Biochemist: The target is the Clp ATPase C-terminal domain-containing protein from Leptotrichia wadei.

Target sequence: MIEFSHLNKKDLSQIVDLMLIEVNKTLSKKEIDLAVSDAAKEFLTEEGYDGVMGVRPLRRVIEQQIRNNVTDFHLENLDAKHLIADLEDGVLVIKEKS

Starting nanobody, numbered sequentially along the chain: QVQLQESGGGLVQAGGSLRLSCAASGNDIVPIFMGWYRQAPGKEREFVASISLSGGTEYADSVKGRFTISRDNAKNTVYLQMNSLKPEDTAVYYCAVEVLFLGDFGGIEDYWGQGTQVTVSS

This is the structural model for those sequences.
Amino acid sequence: MIEFSHLNKKDLSQIVDLMLIEVNKTLSKKEIDLAVSDAAKEFLTEEGYDGVMGVRPLRRVIEQQIRNNVTDFHLENLDAKHLIADLEDGVLVIKEKS
Amino acid sequence: QVQLQESGGGLVQAGGSLRLSCAASGNDIVPIFMGWYRQAPGKEREFVASISLSGGTEYADSVKGRFTISRDNAKNTVYLQMNSLKPEDTAVYYCAVEVLFLGDFGGIEDYWGQGTQVTVSS
Repeated sequence: MIEFSHLNKKDLSQIVDLMLIEVNKTLSKKEIDLAVSDAAKEFLTEEGYDGVMGVRPLRRVIEQQIRNNVTDFHLENLDAKHLIADLEDGVLVIKEKS
Repeated sequence: QVQLQESGGGLVQAGGSLRLSCAASGNDIVPIFMGWYRQAPGKEREFVASISLSGGTEYADSVKGRFTISRDNAKNTVYLQMNSLKPEDTAVYYCAVEVLFLGDFGGIEDYWGQGTQVTVSS
């Protein structure tokens, strides 16, 4: 059994970046691009990291916070193509980028 | 699925050096931890060294100052430079990798190499 090493802040940020790149690959097939603010990224990192499980929860957090919310926003705003995920009052929200 | 290709073991005299390599291959993978464990006959497998995605390293006390771990992220390959080898370093060395699978249903999985014998003669 491999014992898990401790991930530092740089590791977590790189992993989040890689996962968000994958999300954007999927969105680009619908001609959508998604920017993620620094605050939203930090929120995803905090929600997706667990001292026992490491970054294993991060996949579900990104699914819930990013993929689902982008899908819901797109269904209500079919012409919106340039989106941003931002943190407002402790909640990650999807908006059209101005 | 991930394939690990280990190399670099062998027989060496005390004071000598060896360099171990372990390359991880697979579709859409990111090795987030790479490293080595070792197991001498009759002993439990023990941690030797690890390196994280961003280059953070960790070493067992028994190898600090003598072993250096590094990685090449373009090749998904980890290296262990072993200097000033002692007979006590004799063991089977196992590459260990924690892999993030990219893609919709990917997760995090652990993989072990088949092991590479390192023998240090006195």

Structural biologist: All the structures and changes in binding here come from computation, not measurement.

Biochemist: What does L53S, in CDR2, do?

Structural biologist: It is predicted to be harmful. The binder's Leu53 rests against target Gln14, and its backbone hydrogen-bonds to target Asp11. With serine, no reliable binding pose emerges, perhaps because the small polar side chain cannot cover that helix surface. The starting design remains the reference, our running best.

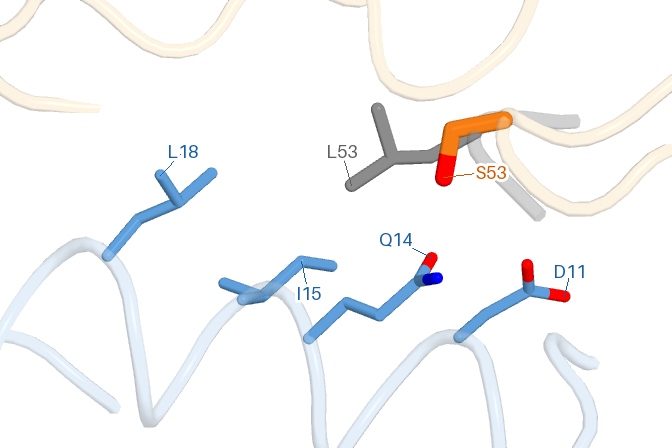
L53S near target Asp11, Gln14, Ile15 and Leu18, with the old side chain gray, the new one orange and target residues blue. Throughout, dashed lines are the polar contacts of just the one model drawn; the text goes by what most predictions agree on, which may be fewer bonds.

Biochemist: And G106L, in CDR3?

Structural biologist: Predicted binding is much stronger. The binder's Gly106 offers a backbone hydrogen bond to target Arg59, whereas leucine packs against target Met19 and Glu22, probably burying helix surface that glycine cannot reach. Binder Phe101 loses its backbone bond to Arg59, but binder Leu100 gains contact with target Leu18, and binder Gly103 and Asp104 now hydrogen-bond to target Glu22 and Thr26, respectively. This becomes the reference.

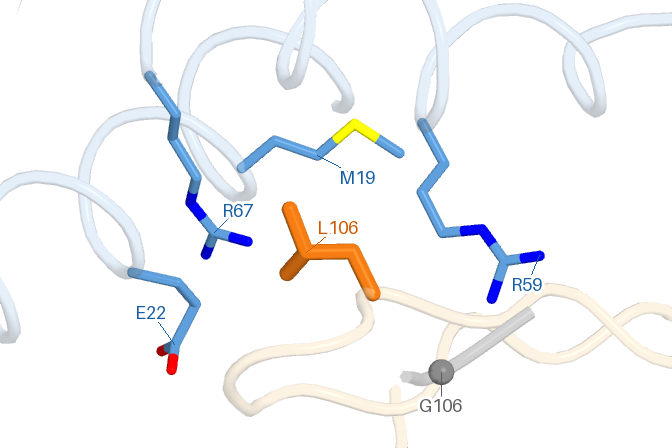
G106L with target Met19, Glu22, Arg59 and Arg67.

Biochemist: How does F33I/G103D/D104E/D110R fare?

Structural biologist: It is expected to enhance affinity. In CDR1, Phe33 only grazes target His6 in the reference, while isoleucine packs against the hydrophobic target residues Phe4 and Leu7. The CDR3 swaps look costly: position 103 loses its bond to target Glu22, and 104 loses target Thr26 while keeping a backbone bond to target Arg67. Position 110 gives up target Ile2 and trades a salt bridge with target Arg56 for neighboring positive charges. Better packing may outweigh those losses, but no swap can be credited alone. All four carry forward.

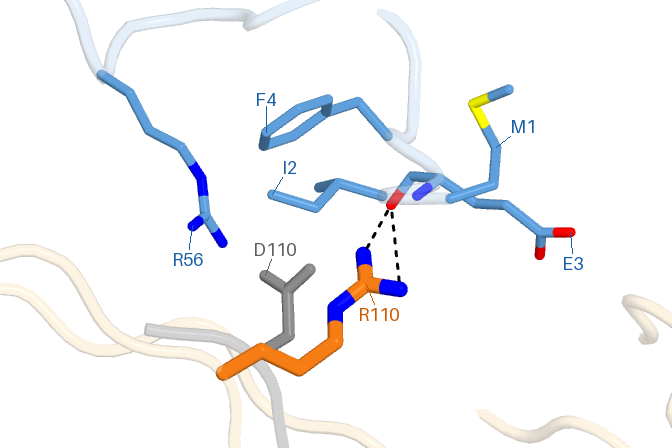
D110R with target Met1, Ile2, Glu3, Phe4 and Arg56.

Biochemist: What about I33V at that CDR1 position?

Structural biologist: It is predicted to be harmless. The shorter valine keeps target Phe4 but no longer reaches target Leu7, while binder Leu106 picks up target Arg59. The site seems to have some slack. With no clear gain, Ile33 stays.

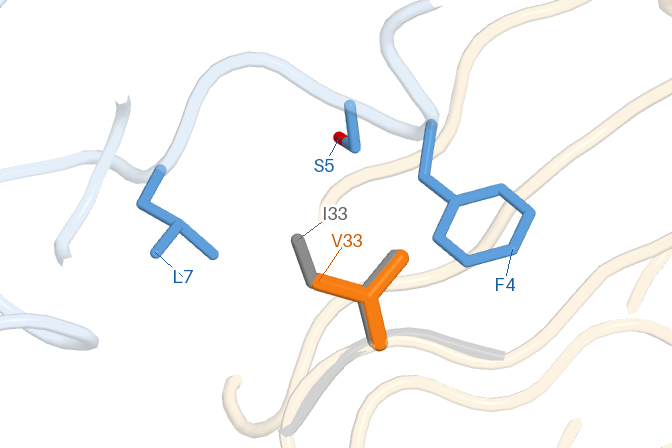
I33V with target Phe4, Ser5 and Leu7.

Biochemist: What happens with E98Q/E104D/I108L/E109S, all in CDR3?

Structural biologist: That design is predicted to be severely damaging, and its pose is uncertain. In the reference, binder Glu98 lies against target Phe4 and forms a salt bridge with target Arg56, which neutral glutamine cannot do. Leucine also reshapes position 108, where isoleucine meets target Val55. Either could matter, though the other swaps cloud the cause. None is kept.

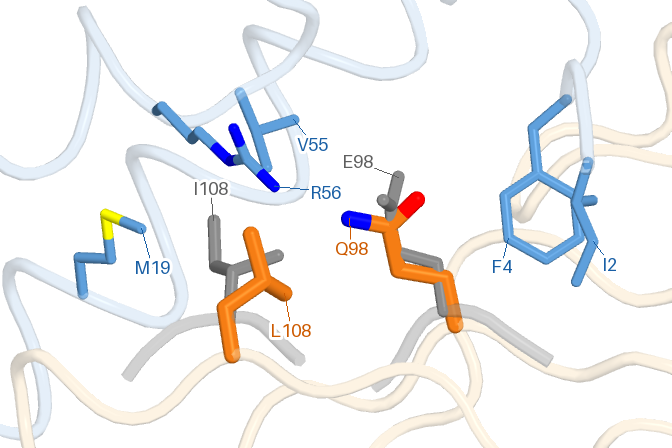
E98Q and I108L with target Ile2, Phe4, Met19, Val55 and Arg56.

Biochemist: And P31A/E58N/Y59Q/G107R, spread across the three CDRs?

Structural biologist: This set is predicted to be helpful. Binder Glu58 only brushes target Ser5 and His6, whereas asparagine, whose amide can donate a hydrogen bond, engages the backbone of target Glu3. The other swapped positions make no lasting target contact before or after. Meanwhile, binder Leu106 gains target Ile62, and binder Ile108 gains target Met19. The new bond and packing are plausible contributors, but the swaps' effects cannot be separated. This is the new reference.

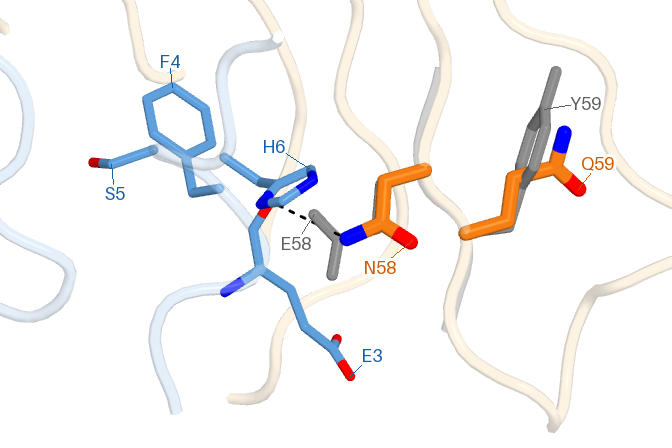
E58N and Y59Q with target Glu3, Phe4, Ser5 and His6.

Biochemist: Where does I32P/S52F/D103G/L106F land?

Structural biologist: Predicted binding is far weaker, with no dependable pose. Proline constrains CDR1 where binder Ile32 meets target Ile15. Phenylalanine at 52 removes the hydroxyl that bonds to target Asp11, and at 106 it may crowd leucine's site against target Met19, Glu22 and Ile62. With several suspects, the reference stands.

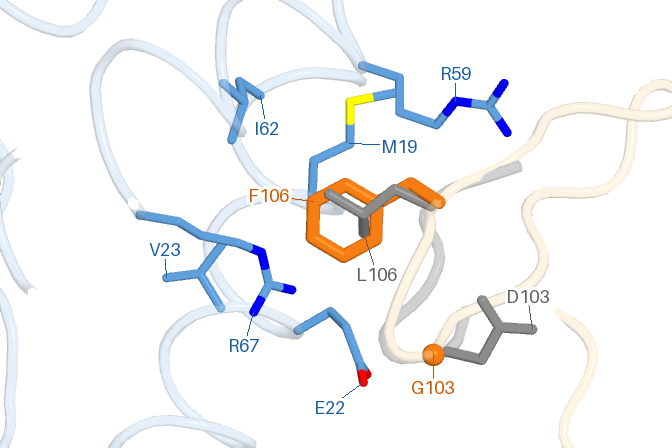
L106F and D103G with target Met19, Glu22, Val23, Arg59, Ile62 and Arg67.

Biochemist: How about I32V/N58H/F105L/L106D?

Structural biologist: It is expected to reduce affinity sharply, and again the model cannot place the binder with confidence. Aspartate at 106 would put a negative charge against a largely hydrophobic patch and beside target Glu22. That seems a likely problem, although the swaps at 32 and 58 could also disturb contacts with target Ile15 and Glu3. We keep the reference.

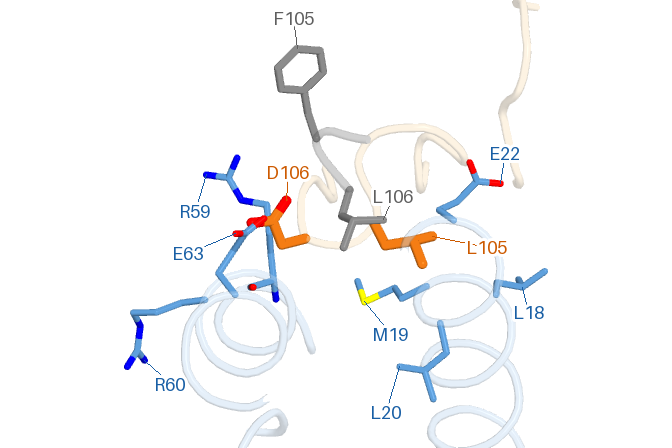
L106D and F105L, laid onto the earlier design's pose, with target Leu18, Met19, Leu20, Glu22, Arg59, Arg60 and Glu63.

Biochemist: What does V99A do in CDR3?

Structural biologist: It is predicted to be tolerated, with essentially no change. Neither valine nor alanine keeps contact with the target, which probably explains the indifference. Val99 stays.

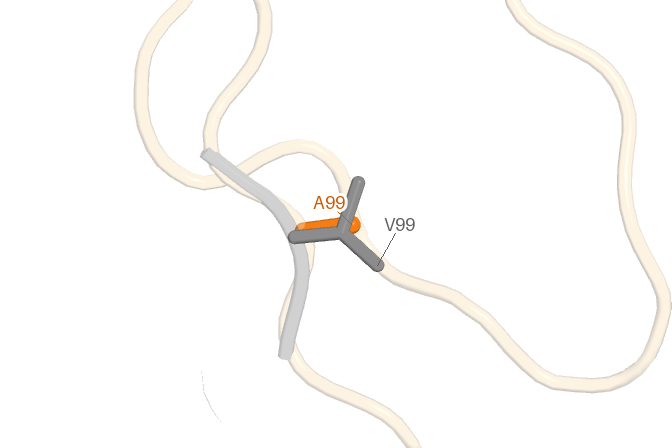
V99A, with no target residue close enough to be drawn.

Biochemist: And D28T/I32L/E98L/L106G?

Structural biologist: The combination is predicted to be very harmful. Binder Leu32 still meets target Ile15, and Thr28 just grazes the target. Leucine at 98 keeps target Phe4 but cannot make glutamate's hydrogen bond to target Ser5 or its salt bridge to target Arg56. Glycine at 106 gives up leucine's packing. The pose shifts, and binder Ile33, Tyr37 and Phe47 all lose Phe4; new contacts with target Ile2 and Asp11 apparently fail to compensate. The design is dropped.

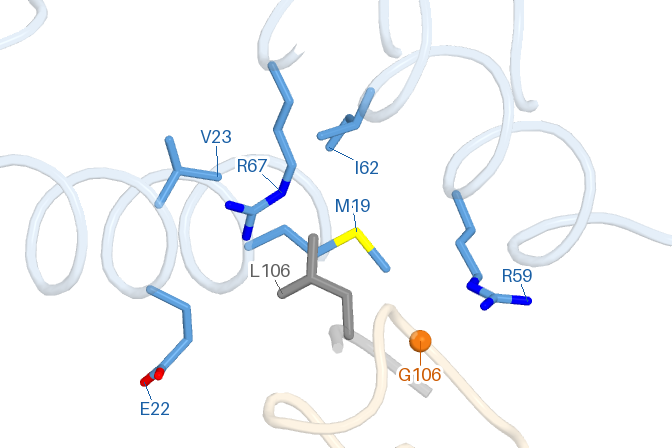
L106G with target Met19, Glu22, Val23, Arg59, Ile62 and Arg67.

Biochemist: What is the effect of R110Y?

Structural biologist: Predicted binding is weaker. In the current reference, binder Arg110 packs against target Phe4 and hydrogen-bonds to target Ser5, despite lying near the positive target Arg56. Tyrosine removes that repulsion and leans on Arg56, but loses both other contacts, and framework Phe47 also loses Phe4. Holding this target loop appears to matter more than relieving the charge, so Arg110 stays.

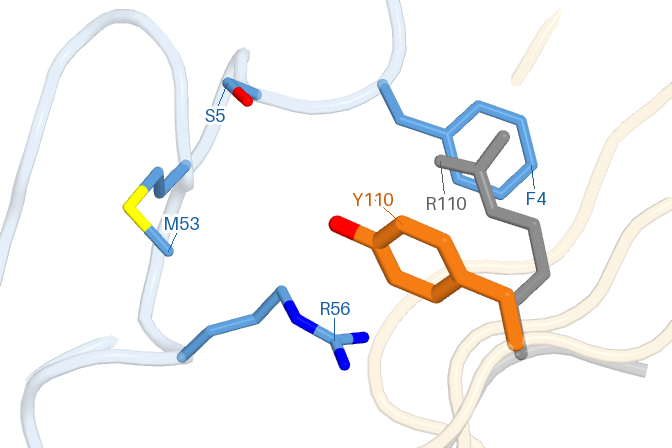
R110Y with target Phe4, Ser5, Met53 and Arg56.

Biochemist: How does S54G/N58L/F105Y/I108Y compare?

Structural biologist: It is expected to reduce affinity greatly. Glycine at 54 keeps the backbone bond to target Asp11 but loses serine's side-chain bond to it and the contact with target Lys10. Leucine at 58 trades the bond to target Glu3 for packing on target His6. Binder Tyr108 keeps target Val55 but not Met19, and binder Leu106 loses target Ile62. A new backbone bond from binder Tyr105 to target Arg59 seems too little in return. The reference is unchanged.

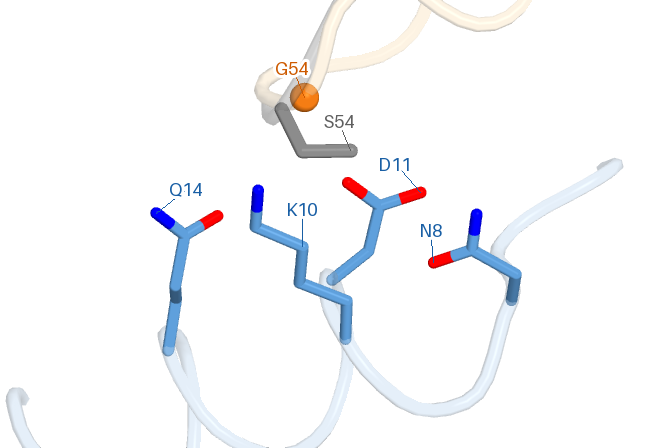
S54G with target Asn8, Lys10, Asp11 and Gln14.

Biochemist: What about L53K/N58S/L102F/D103N?

Structural biologist: That is predicted to be highly damaging, and no convincing pose is found. It replaces the binder's Leu53, against target Gln14, and Leu102, against target Leu18 and Glu22, while shortening the side chain that reaches target Glu3. Any of these could contribute, and none carries forward.

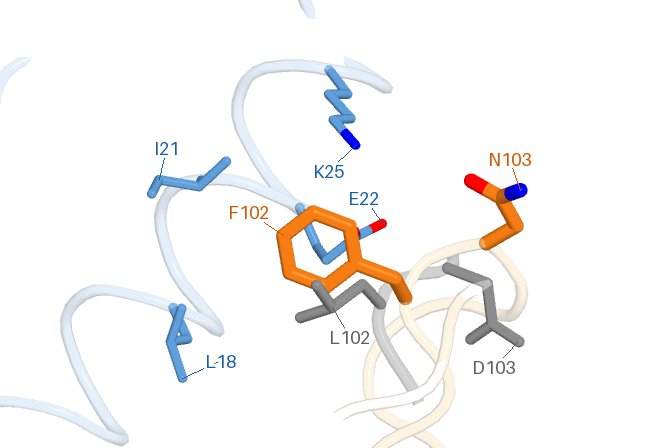
L102F and D103N with target Leu18, Ile21, Glu22 and Lys25.

Biochemist: And L102F by itself?

Structural biologist: Even alone, it makes predicted binding much weaker. Phenylalanine keeps target Leu18 but loses target Glu22, and binder Ile108 loses target Val55. The flat ring probably fits this helix less well and unsettles CDR3. This swap could account for much of the previous design's loss. Leu102 stays.

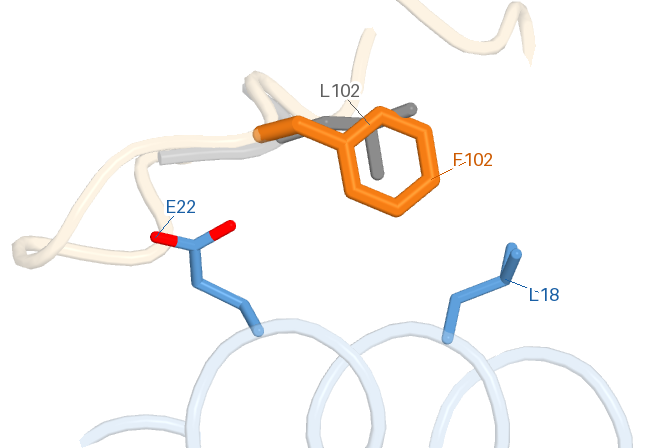
L102F with target Leu18 and Glu22.

Biochemist: What comes of I33L/V97Y/L100E/L102S?

Structural biologist: The set is predicted to be strongly harmful, leaving the pose unresolved. Binder Leu100 covers target Leu18 and Met19, and Leu102 shares Leu18. Charged glutamate and small polar serine plausibly strip away that hydrophobic cover, though the swaps at 33 and 97, near target Phe4, may contribute. The reference holds.

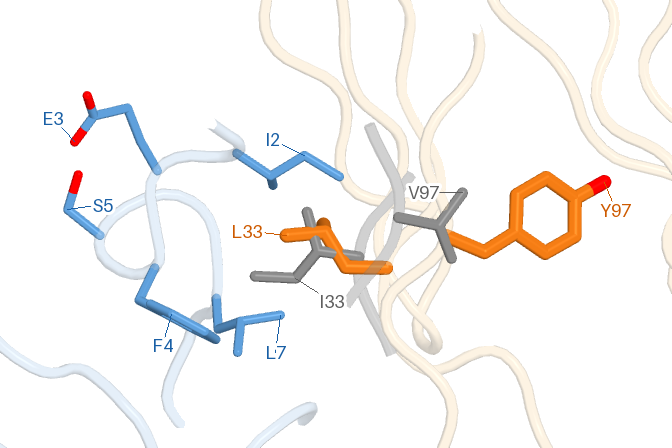
I33L and V97Y with target Ile2, Glu3, Phe4, Ser5 and Leu7.

Biochemist: And L100K/L102F/E104L/L106V?

Structural biologist: Affinity is expected to fall steeply, and there is no trustworthy pose. The design includes L102F, already unfavorable alone. Lysine at 100 also brings a charge to target Leu18 and Met19, and valine shortens the reach of position 106, but their separate costs are unknown. It is set aside.

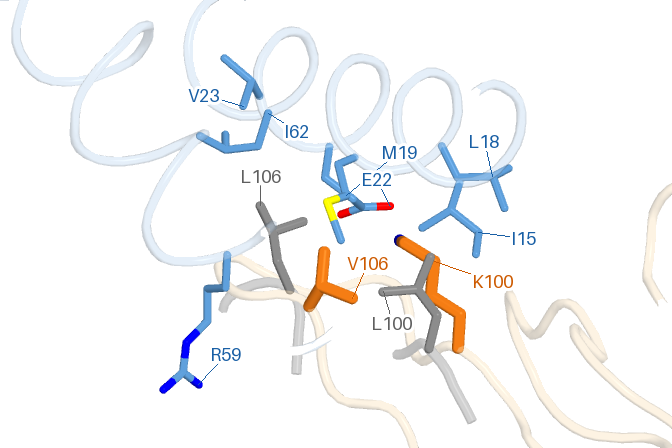
L106V and L100K with target Ile15, Leu18, Met19, Glu22, Val23, Arg59 and Ile62.

Biochemist: What does I33L do alone?

Structural biologist: It is predicted to be tolerated, with no clear gain. Isoleucine here touches target Phe4, Ser5 and Leu7, while leucine keeps only Leu7. Binder Phe47 and Ser50 also lose Phe4, although Ser50 gains a hydrogen bond to target His6. The contacts don't fully explain why this costs so little. Ile33 is retained.

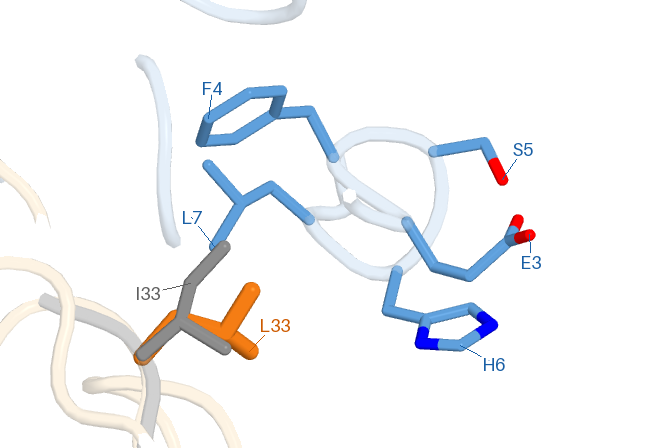
I33L with target Glu3, Phe4, Ser5, His6 and Leu7.

Biochemist: Which design is best overall?

Structural biologist: The one combining G106L, F33I/G103D/D104E/D110R and P31A/E58N/Y59Q/G107R. Its predicted binding is far stronger than the starting design's, and its interface is modelled with confidence.

Final sequence: QVQLQESGGGLVQAGGSLRLSCAASGNDIVAIIMGWYRQAPGKEREFVASISLSGGTNQADSVKGRFTISRDNAKNTVYLQMNSLKPEDTAVYYCAVEVLFLDEFLRIERYWGQGTQVTVSS

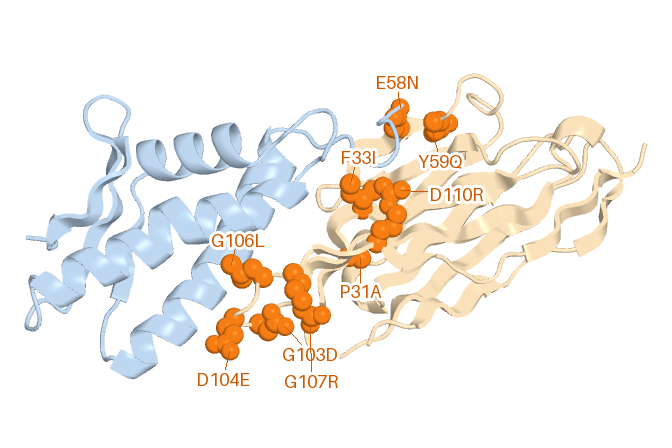
The final complex, with the target pale blue, the binder pale orange and side chains that differ from the start as orange spheres.

Biochemist: So what does this target want from a binder?

Structural biologist: The predictions favor aliphatic side chains on its helices: binder Leu100, Leu102, Leu106 and Ile108 against target Leu18, Met19, Glu22, Val55 and Ile62, with binder Leu53 on target Gln14. Single swaps support leucine at 53, 102 and 106.

They also favor surrounding target Phe4 with binder Tyr37, Phe47, Arg110 and an aliphatic residue at 33, where isoleucine, valine and leucine all serve. The preferred polar contacts are binder Ser52 and Ser54 to target Asp11, binder Asn58 to the target's Glu3 backbone, and binder Glu98 to target Arg56, though that evidence comes only from combined swaps.

They argue against serine at 53, phenylalanine at 102, glycine at 106 and tyrosine at 110, and, less certainly, against charges at 100 or 106 and losing the negative charge at 98.